# Nanobody substitutions against an acyl carrier protein

The target is an acyl carrier protein from Gammaproteobacteria.

Target sequence: MSTVNVSQILEAIENANLVADVTALDLDKPLRDQGIDSLDFSGVLFNVEEAFGIEIPDDDIDGIQTINQIVTYVNAKV

Starting nanobody, numbered sequentially along the chain: EVQLVESGGGVVQPGGSLRLSCVASRIIFETGLFAWYRQTPGNQRDWLATIDPGGSASYADSVKGRFTVSRDNAKNTVYLQMNSLRPEDTALYYCRDTLTGYWGQGTLVTVSS

Structure prediction before any mutation:
């Protein structure tokens, strides 16, 4: 049994090189409202998929908008 | 089996309000990540809002300030309060349990003068 925490998600986002400072992100605010456009957001989710060995179907992508939502989603899939 | 049942759709004049409900049949509702979508004929489903287990909500820009998503864990229900409705809000509205991938059947909202 493994639990994915916020720090691991932030590390995956940082590794995407799409965000200048992951420590400045609000965990409950949509990333698109924090300067991350839709293309960059897709890149963030792609790096999360790769980092945790999961697949995020296209139908789920738009509905996952915040760091805490990503944490919730990843923990349900690993 | 997880089932989602939307209700509350109807015909409403521009500027009006409706509240949609989505009842989920699952043992542990409070861990769910629920989202609302809408679809017009010939188009893909558009994401509108997501509510996480903690009650935090996210909205698409097109509905921010007009729509509010909420949840009532005691009733296994997710709500979408729609205010200041416009003709372009006319669509089939779906809820989704994002963690299981299940969709509801949809409830039709028609906004016409």
């Amino acid at each position: 049994m493994s639990t994915v925490n916020v720090s691991q998600i932030l590390e995956a986002i940082e590794n995407a090189n799409l965000v200048a400072d992951v420590t400045a992100l609000d965990l409950d605010k949509p990333l698109r409202d924090q300067g991350i456009d839709s293309l960059d957001f897709s890149g963030v989710l792609f790096n999360v998929e790769e980092a945790f060995g999961i697949e995020i179907p296209d139908d789920d992508i738009d509905g996952i908008q915040t760091i805490n939502q990503i944490v919730t989603y990843v923990n349900a899939k690993v | 089996e997880v089932q989602l049942v939307e209700s509350g759709g109807g015909v409403v004049q521009p500027g009006g309000s409706l509240r949609l409900s989505c009842v989920a049949s699952r043992i542990i509702f409070e861990t769910g990540l629920f989202a609302w979508y809408r679809q017009t004929p010939g188009n893909q489903r558009d994401w509108l809002a997501t509510i996480d287990p903690g009650g935090s909500a996210s909205y698409a820009d097109s509905v921010k300030g007009r729509f509010t998503v909420s949840r009532d864990n005691a009733k296994n229900t997710v709500y979408l309060q729609m205010n200041s409705l416009r003709p372009e809000d006319t669509a089939l509205y779906y809820c989704r349990d994002t963690l299981t991938g299940y969709w509801g059947q949809g409830t039709l909202v028609t906004v016409s003068s």

All structures and outcomes here are computational predictions for the binding interface, not measurements.

## Round 1: L33P/R96L

L33P/R96L is expected to reduce affinity sharply, and the starting design remains the working design. In it, binder Leu33 (CDR1) rests against target Gln69, while binder Arg96 (CDR3) hydrogen-bonds to the backbone of target Asp59 and forms a salt bridge with target Asp60. The variant cannot be placed reliably. Leucine cannot supply those polar bonds and proline may distort the backbone, so either could be responsible.

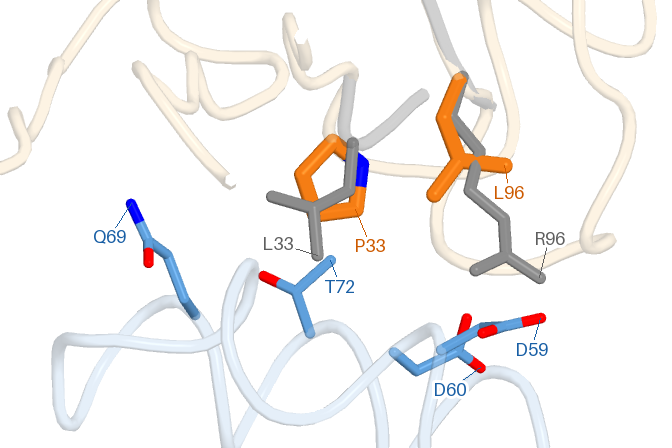
R96L and L33P laid onto the earlier pose, with old side chains gray, new ones orange, and target Asp59, Asp60, Gln69 and Thr72 blue. Only one of the repeated predictions is pictured each time, with dashes for its possible hydrogen bonds; the text goes by what most predictions agree on, which may be fewer bonds.

## Round 2: S56L/T98L

S56L/T98L is expected to enhance affinity and becomes the working design. Binder Leu56 (CDR2) meets target Asp28, as serine did. Binder Leu98 (CDR3) keeps threonine's contact with target Asp60 but trades target Tyr73 for Gly63. The hydrogen bond to target Gln69 also passes from binder Ser58 to Asp52. The leucines may bury more surface, though their contributions are not separated.

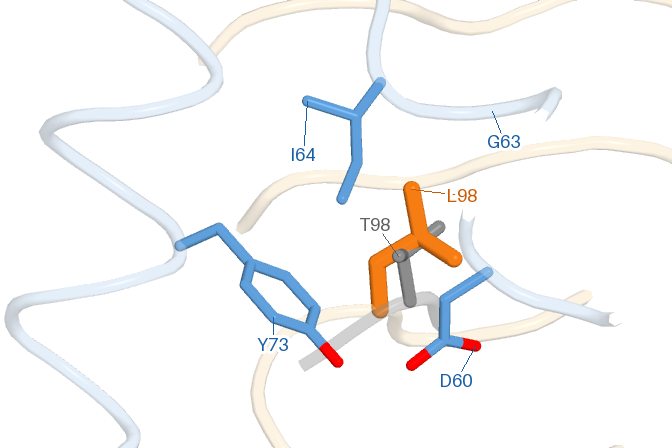
T98L with target Asp60, Gly63, Ile64 and Tyr73.

## Round 3: T50Y

A large reduction in affinity is expected from T50Y, which is dropped. Binder Thr50 (CDR2) hydrogen-bonds to the backbone of target Gly63, and with tyrosine no dependable binding mode emerges. The ring is probably too large for so close an approach to the target's main chain.

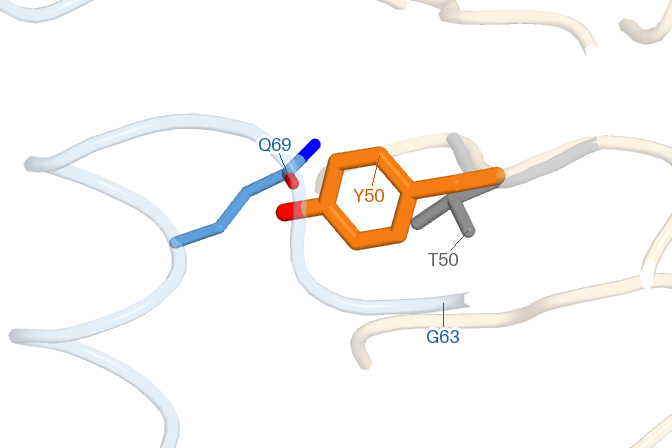
T50Y laid onto the earlier pose, with target Gly63 and Gln69.

## Round 4: L33T/S58A

L33T/S58A is expected to reduce affinity greatly and is set aside. Binder Leu33 and Ser58 (CDR2) lie against target Gln69 and Gln65, respectively, but the variant's position is uncertain. Both replacements are smaller and may leave these glutamines poorly covered.

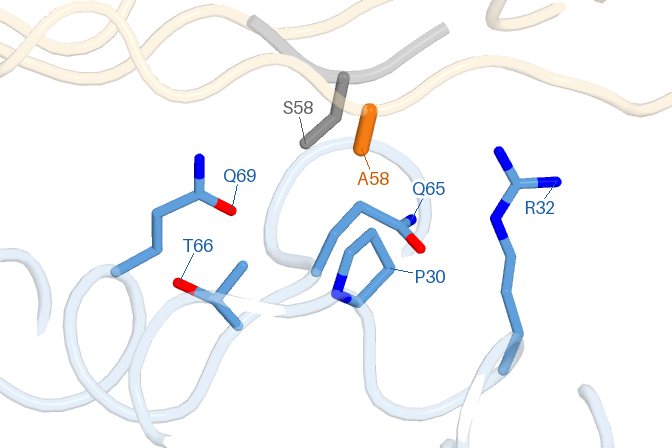
S58A with target Pro30, Arg32, Gln65, Thr66 and Gln69.

## Round 5: T50D

With T50D, expected affinity falls steeply, so threonine stays. The variant has no reliable placement. Aspartate normally cannot donate a hydrogen bond as the hydroxyl of binder Thr50 can, and its charge probably sits badly near the carbonyl of target Gly63 on this acidic surface.

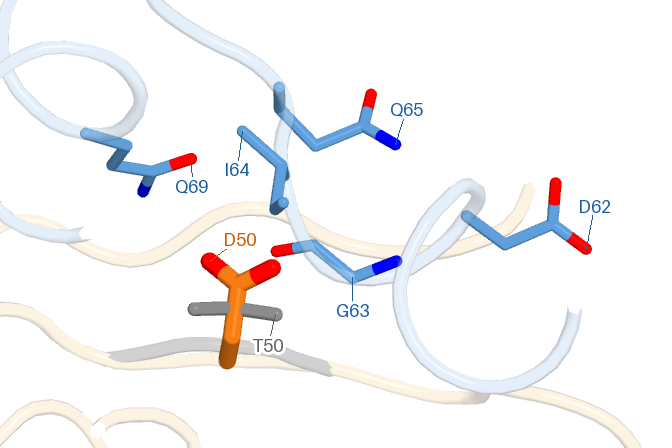
T50D laid onto the earlier pose, with target Asp62, Gly63, Ile64, Gln65 and Gln69.

## Round 6: D52I

D52I is expected to reduce affinity substantially and is not kept. Binder Asp52 (CDR2) touches and hydrogen-bonds to target Gln69, while lying near the like charge of target Asp28. Isoleucine removes that potential repulsion, yet the complex becomes uncertain. A branched, nonpolar side chain may fit this polar spot poorly.

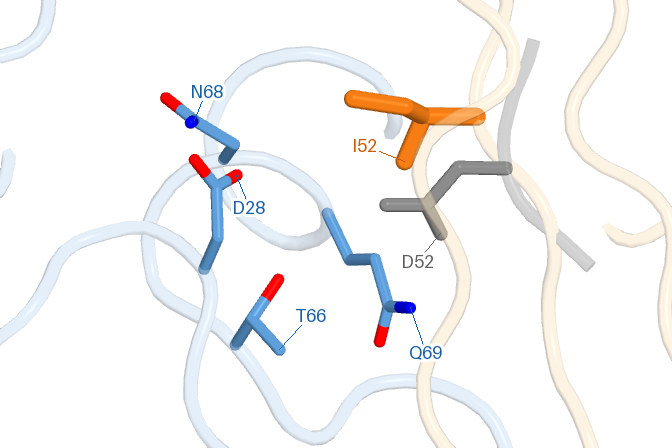
D52I with target Asp28, Thr66, Asn68 and Gln69.

## Round 7: L33N/T50S

For L33N/T50S, the expectation is a major reduction in affinity, and the working design stands. No trustworthy arrangement is found. Asparagine puts a polar amide where binder Leu33 covers target Gln69. Serine retains a hydroxyl that could reach target Gly63, but lacks the methyl group that may orient binder Thr50. The pair does not show which change matters.

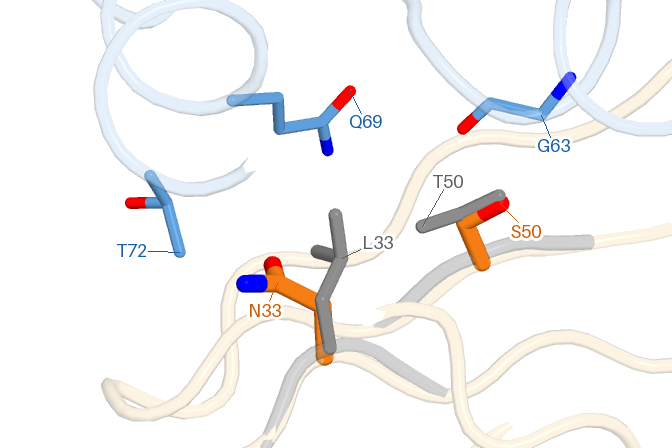
T50S and L33N laid onto the earlier pose, with target Gly63, Gln69 and Thr72.

## Round 8: D52R/L99N

D52R/L99N is expected to reduce affinity severely and is discarded. Binder Leu99 (CDR3) lies across target Thr72, Tyr73 and Ala76, with a backbone hydrogen bond to target Lys77. Asparagine probably suits this largely nonpolar helical patch less well. Arginine complements the charge of target Asp28, but may be too long to replace binder Asp52 beside target Gln69. The variant's orientation is unresolved, leaving both ideas tentative.

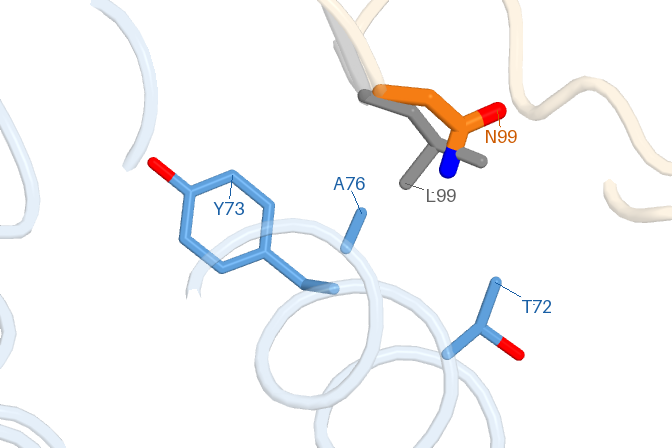
L99N laid onto the earlier pose, with target Thr72, Tyr73 and Ala76.

## Round 9: L56Y

L56Y is expected to leave affinity about the same, and leucine is retained. Binder Tyr56 leans on target Asp28 just as leucine does, suggesting room for different shapes. Binder Asp52 loses its contact and hydrogen bond with target Gln69 at no evident net cost, so that bond alone may not explain the value of aspartate.

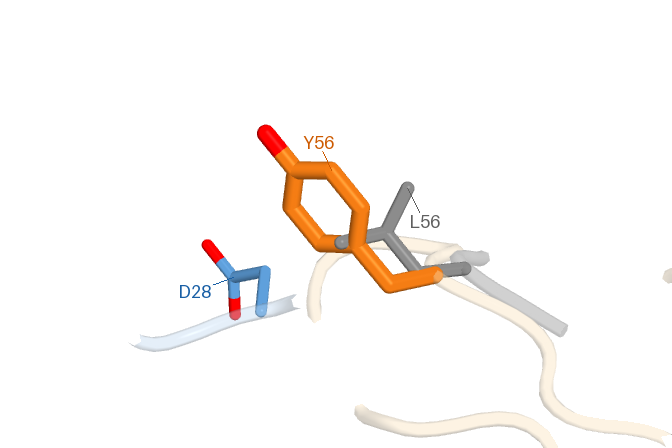
L56Y with target Asp28.

## Round 10: L56S/L98I

Little change in affinity is expected from L56S/L98I, which is not adopted. Binder Ser56 only grazes target Asp28 and Gln69, and binder Asp52 again disengages from Gln69. Meanwhile, binder Ile98 adds target Tyr73 to leucine's contacts with Asp60 and Gly63, and binder Thr50 settles against Gly63. These gains and losses may cancel.

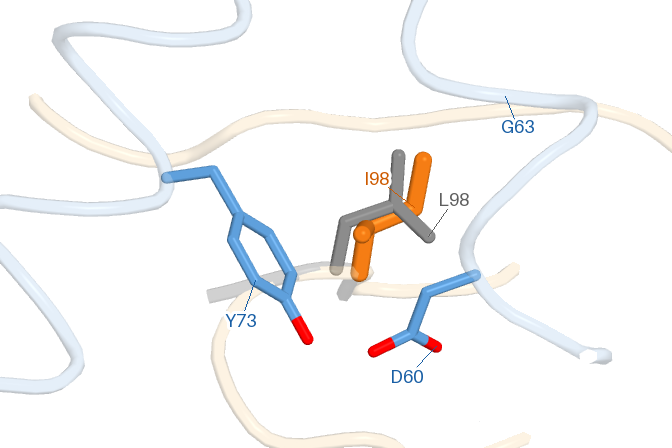
L98I with target Asp60, Gly63 and Tyr73.

## Round 11: L33M/Y59L

L33M/Y59L is expected to enhance affinity, and both substitutions enter the working design. Binder Met33 keeps leucine's contact with target Gln69 and also reaches Thr72. Binder Leu59 (CDR2) preserves tyrosine's backbone hydrogen bond to target Arg32, and binder Ser58 regains its hydrogen bond to target Gln69. Methionine's flexible, nonpolar reach is a plausible benefit, but is not tested alone.

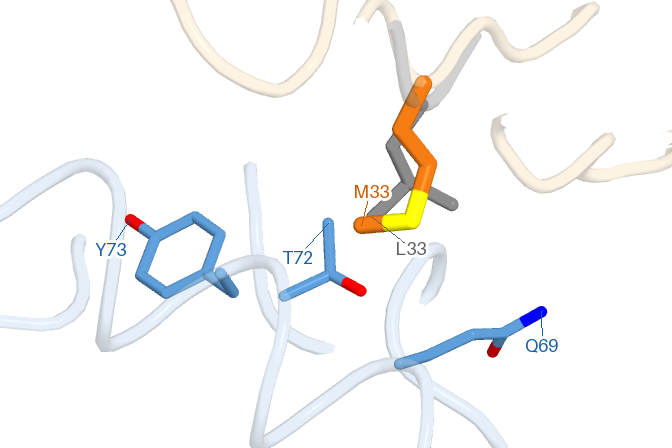
L33M with target Gln69, Thr72 and Tyr73.

## Round 12: S58V

Expected affinity is enhanced by S58V, which is carried forward. Binder Val58 stays against target Gln65 but gives up serine's hydrogen bond to target Gln69. In the binder's framework, Tyr37 loses its hydrogen bond to the backbone of target Asp59, and Lys64 loses its salt bridge with target Asp33. These losses do not explain the gain; valine may simply fill the space beside Gln65 better.

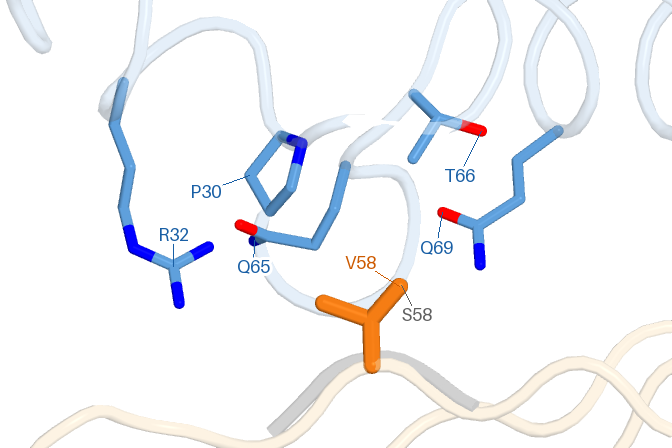
S58V with target Pro30, Arg32, Gln65, Thr66 and Gln69.

## Round 13: L56I/L98F

L56I/L98F is expected to reduce affinity and is left behind. Binder Ile56 still meets target Asp28. Binder Leu98 by now touches only target Gly63, whereas phenylalanine adds target Asp60, Tyr73 and a backbone hydrogen bond to Lys77. Binder Tyr37 and Met33 also gain contacts. However, binder Arg96 lets go of target Asp59, and binder Leu99 of target Thr72. The ring may gain its contacts by displacing its CDR3 neighbors.

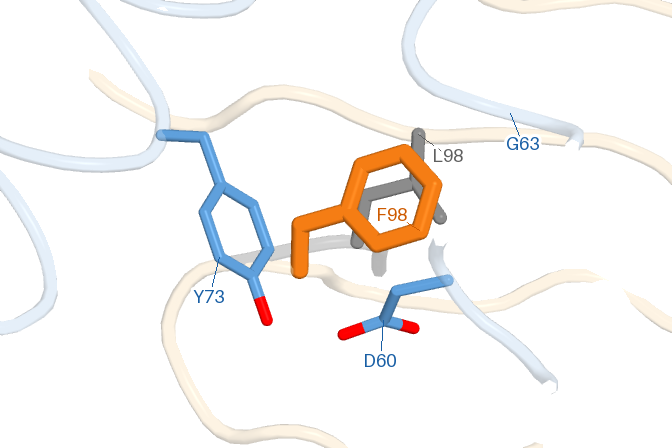
L98F with target Asp60, Gly63 and Tyr73.

## Round 14: R96K/L99E

A steep reduction in affinity is expected for R96K/L99E, so neither substitution is kept. Binder Lys96 maintains the salt bridge with target Asp60 but loses arginine's contact and hydrogen bond with target Asp59. Binder Glu99 keeps target Ala76 and the backbone bond to Lys77, yet leaves Thr72 and Tyr73. New contacts from binder Met33, Tyr37 and Val58 do not compensate. Arginine's broad guanidinium group and leucine's nonpolar surface may both matter.

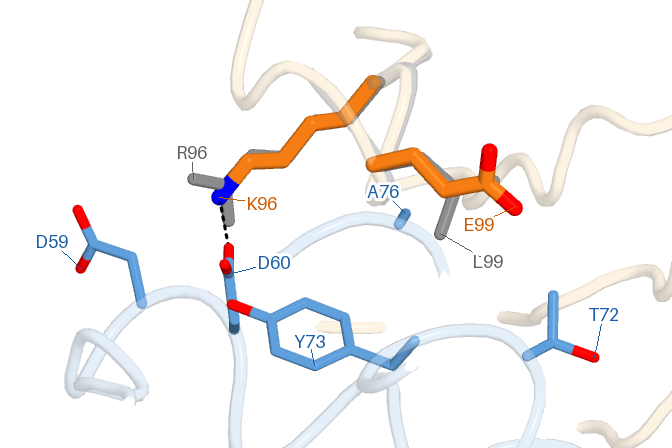
L99E and R96K with target Asp59, Asp60, Thr72, Tyr73 and Ala76.

## Round 15: M33L/D52G

M33L/D52G is expected to reduce affinity, leaving the working design unchanged. Binder Leu33 touches target Gln69 but no longer Thr72, and binder Gly52 has no lasting contact where aspartate bonded to Gln69. Binder Val58 gains target Pro30, while binder Arg96 lies less closely against target Asp59. Thinner coverage of the Gln69 helix probably outweighs any relief of repulsion from target Asp28.

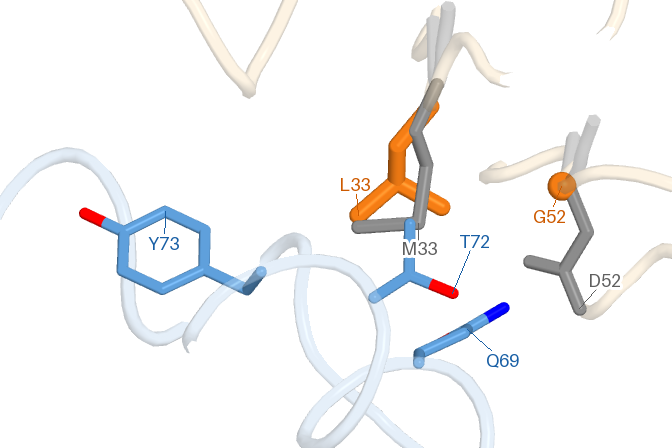
M33L and D52G with target Gln69, Thr72 and Tyr73.

## Round 16: M33Q

On its own, M33Q is expected to reduce affinity greatly, and methionine stays. Binder Gln33 still meets target Thr72, but replaces methionine's snug contact with target Gln69 by a hydrogen bond to its backbone. Binder Arg96 likewise trades its close contact and backbone bond with target Asp59 for a salt bridge. Although binder Tyr37 and Leu98 gain contacts, burying a polar amide at position 33 probably costs more than the new interactions return.

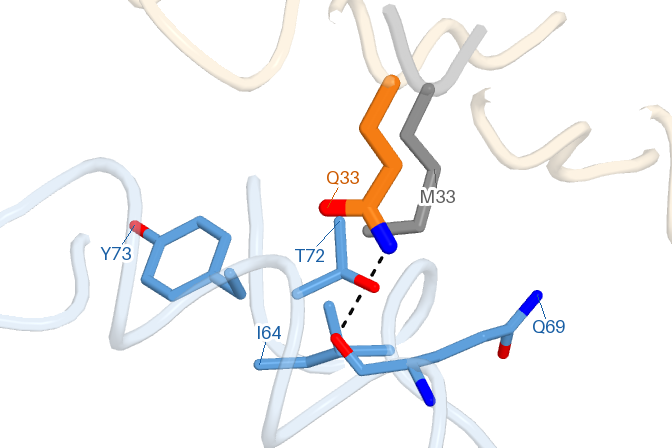
M33Q with target Ile64, Gln69, Thr72 and Tyr73.

## Round 17: T50A/L99R

Affinity is expected to be much reduced with T50A/L99R, which is dropped. Alanine removes the hydroxyl that binder Thr50 offers to target Gly63, along with bulk that now touches target Gln69. Arginine brings charge to the patch that binder Leu99 covers, near target Lys77. Either could explain why the variant finds no convincing position.

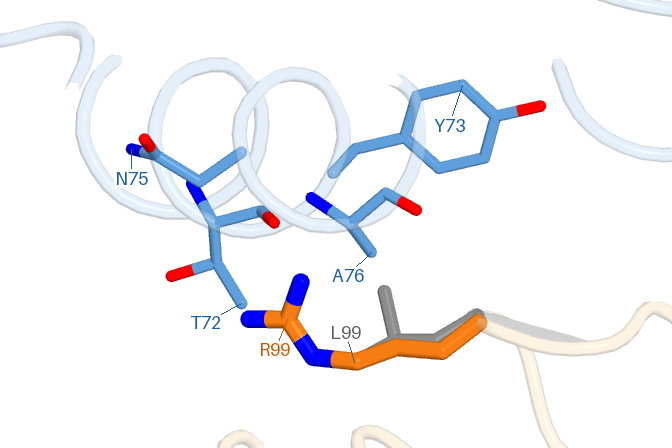
L99R laid onto the earlier pose, with target Thr72, Tyr73, Asn75 and Ala76.

## Round 18: D52H/V58Y

D52H/V58Y is expected to reduce affinity sharply and is not adopted. Rings replace the compact binder Asp52 and Val58, which sit against target Gln69 and Gln65. Crowding by either is plausible, but the predicted complex is too uncertain to tell.

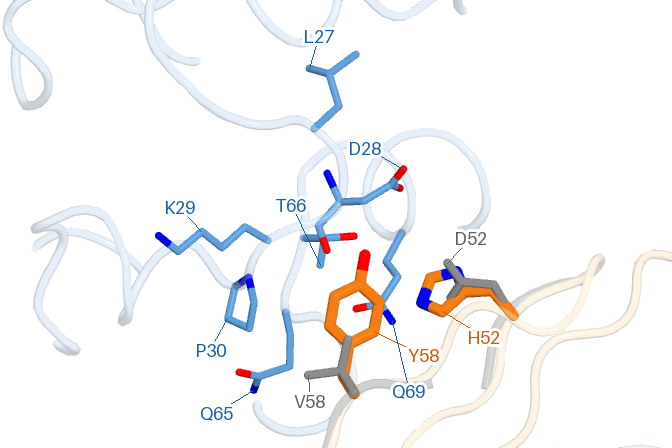
V58Y and D52H laid onto the earlier pose, with target residues including Asp28, Pro30, Gln65 and Gln69.

## What the predictions favor

The best design is the one from round 12, carrying L33M/S56L/S58V/Y59L/T98L. Its expected affinity is far higher than that of the start, and its interface is predicted with moderate confidence.

Final nanobody: EVQLVESGGGVVQPGGSLRLSCVASRIIFETGMFAWYRQTPGNQRDWLATIDPGGLAVLADSVKGRFTVSRDNAKNTVYLQMNSLRPEDTALYYCRDLLTGYWGQGTLVTVSS

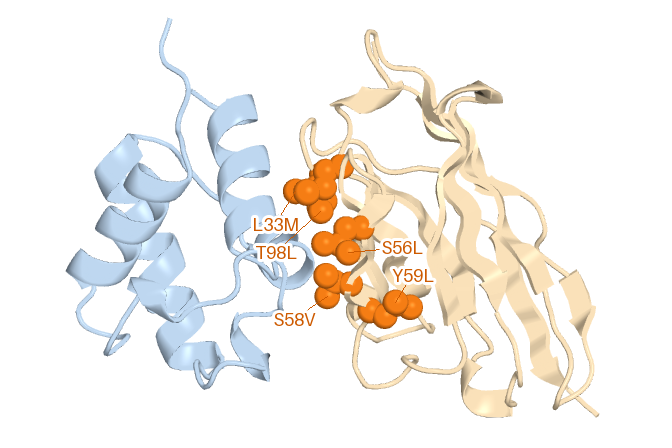
The final complex, with the target pale blue, the binder pale orange, and side chains that differ from the start as orange spheres.

The predictions favor nonpolar coverage of the target helix running from Gln69 to Ala76, supplied by binder Met33, Pro53 and Leu99. They also favor compact, nonpolar Val58 beside target Gln65, and leucine or isoleucine at binder position 98 over target Gly63. Binder Trp47 spans target Asp62, Gly63 and Gln65, though, like Pro53, it is never varied. Binder position 56 is more tolerant, and position 59 holds target Arg32 through its backbone.

The favored polar residues are binder Thr50 at the backbone of target Gly63, Asp52 beside target Gln69, and Arg96 across target Asp59 and Asp60. Every variant replacing one of them has lower predicted affinity, although Arg96 is changed only in pairs.

The predictions argue against polar side chains at binder position 33 and against tyrosine or aspartate at 50. On the weaker evidence of paired substitutions, they also disfavor polar or charged residues at 99 and rings at 52, 58 and 98.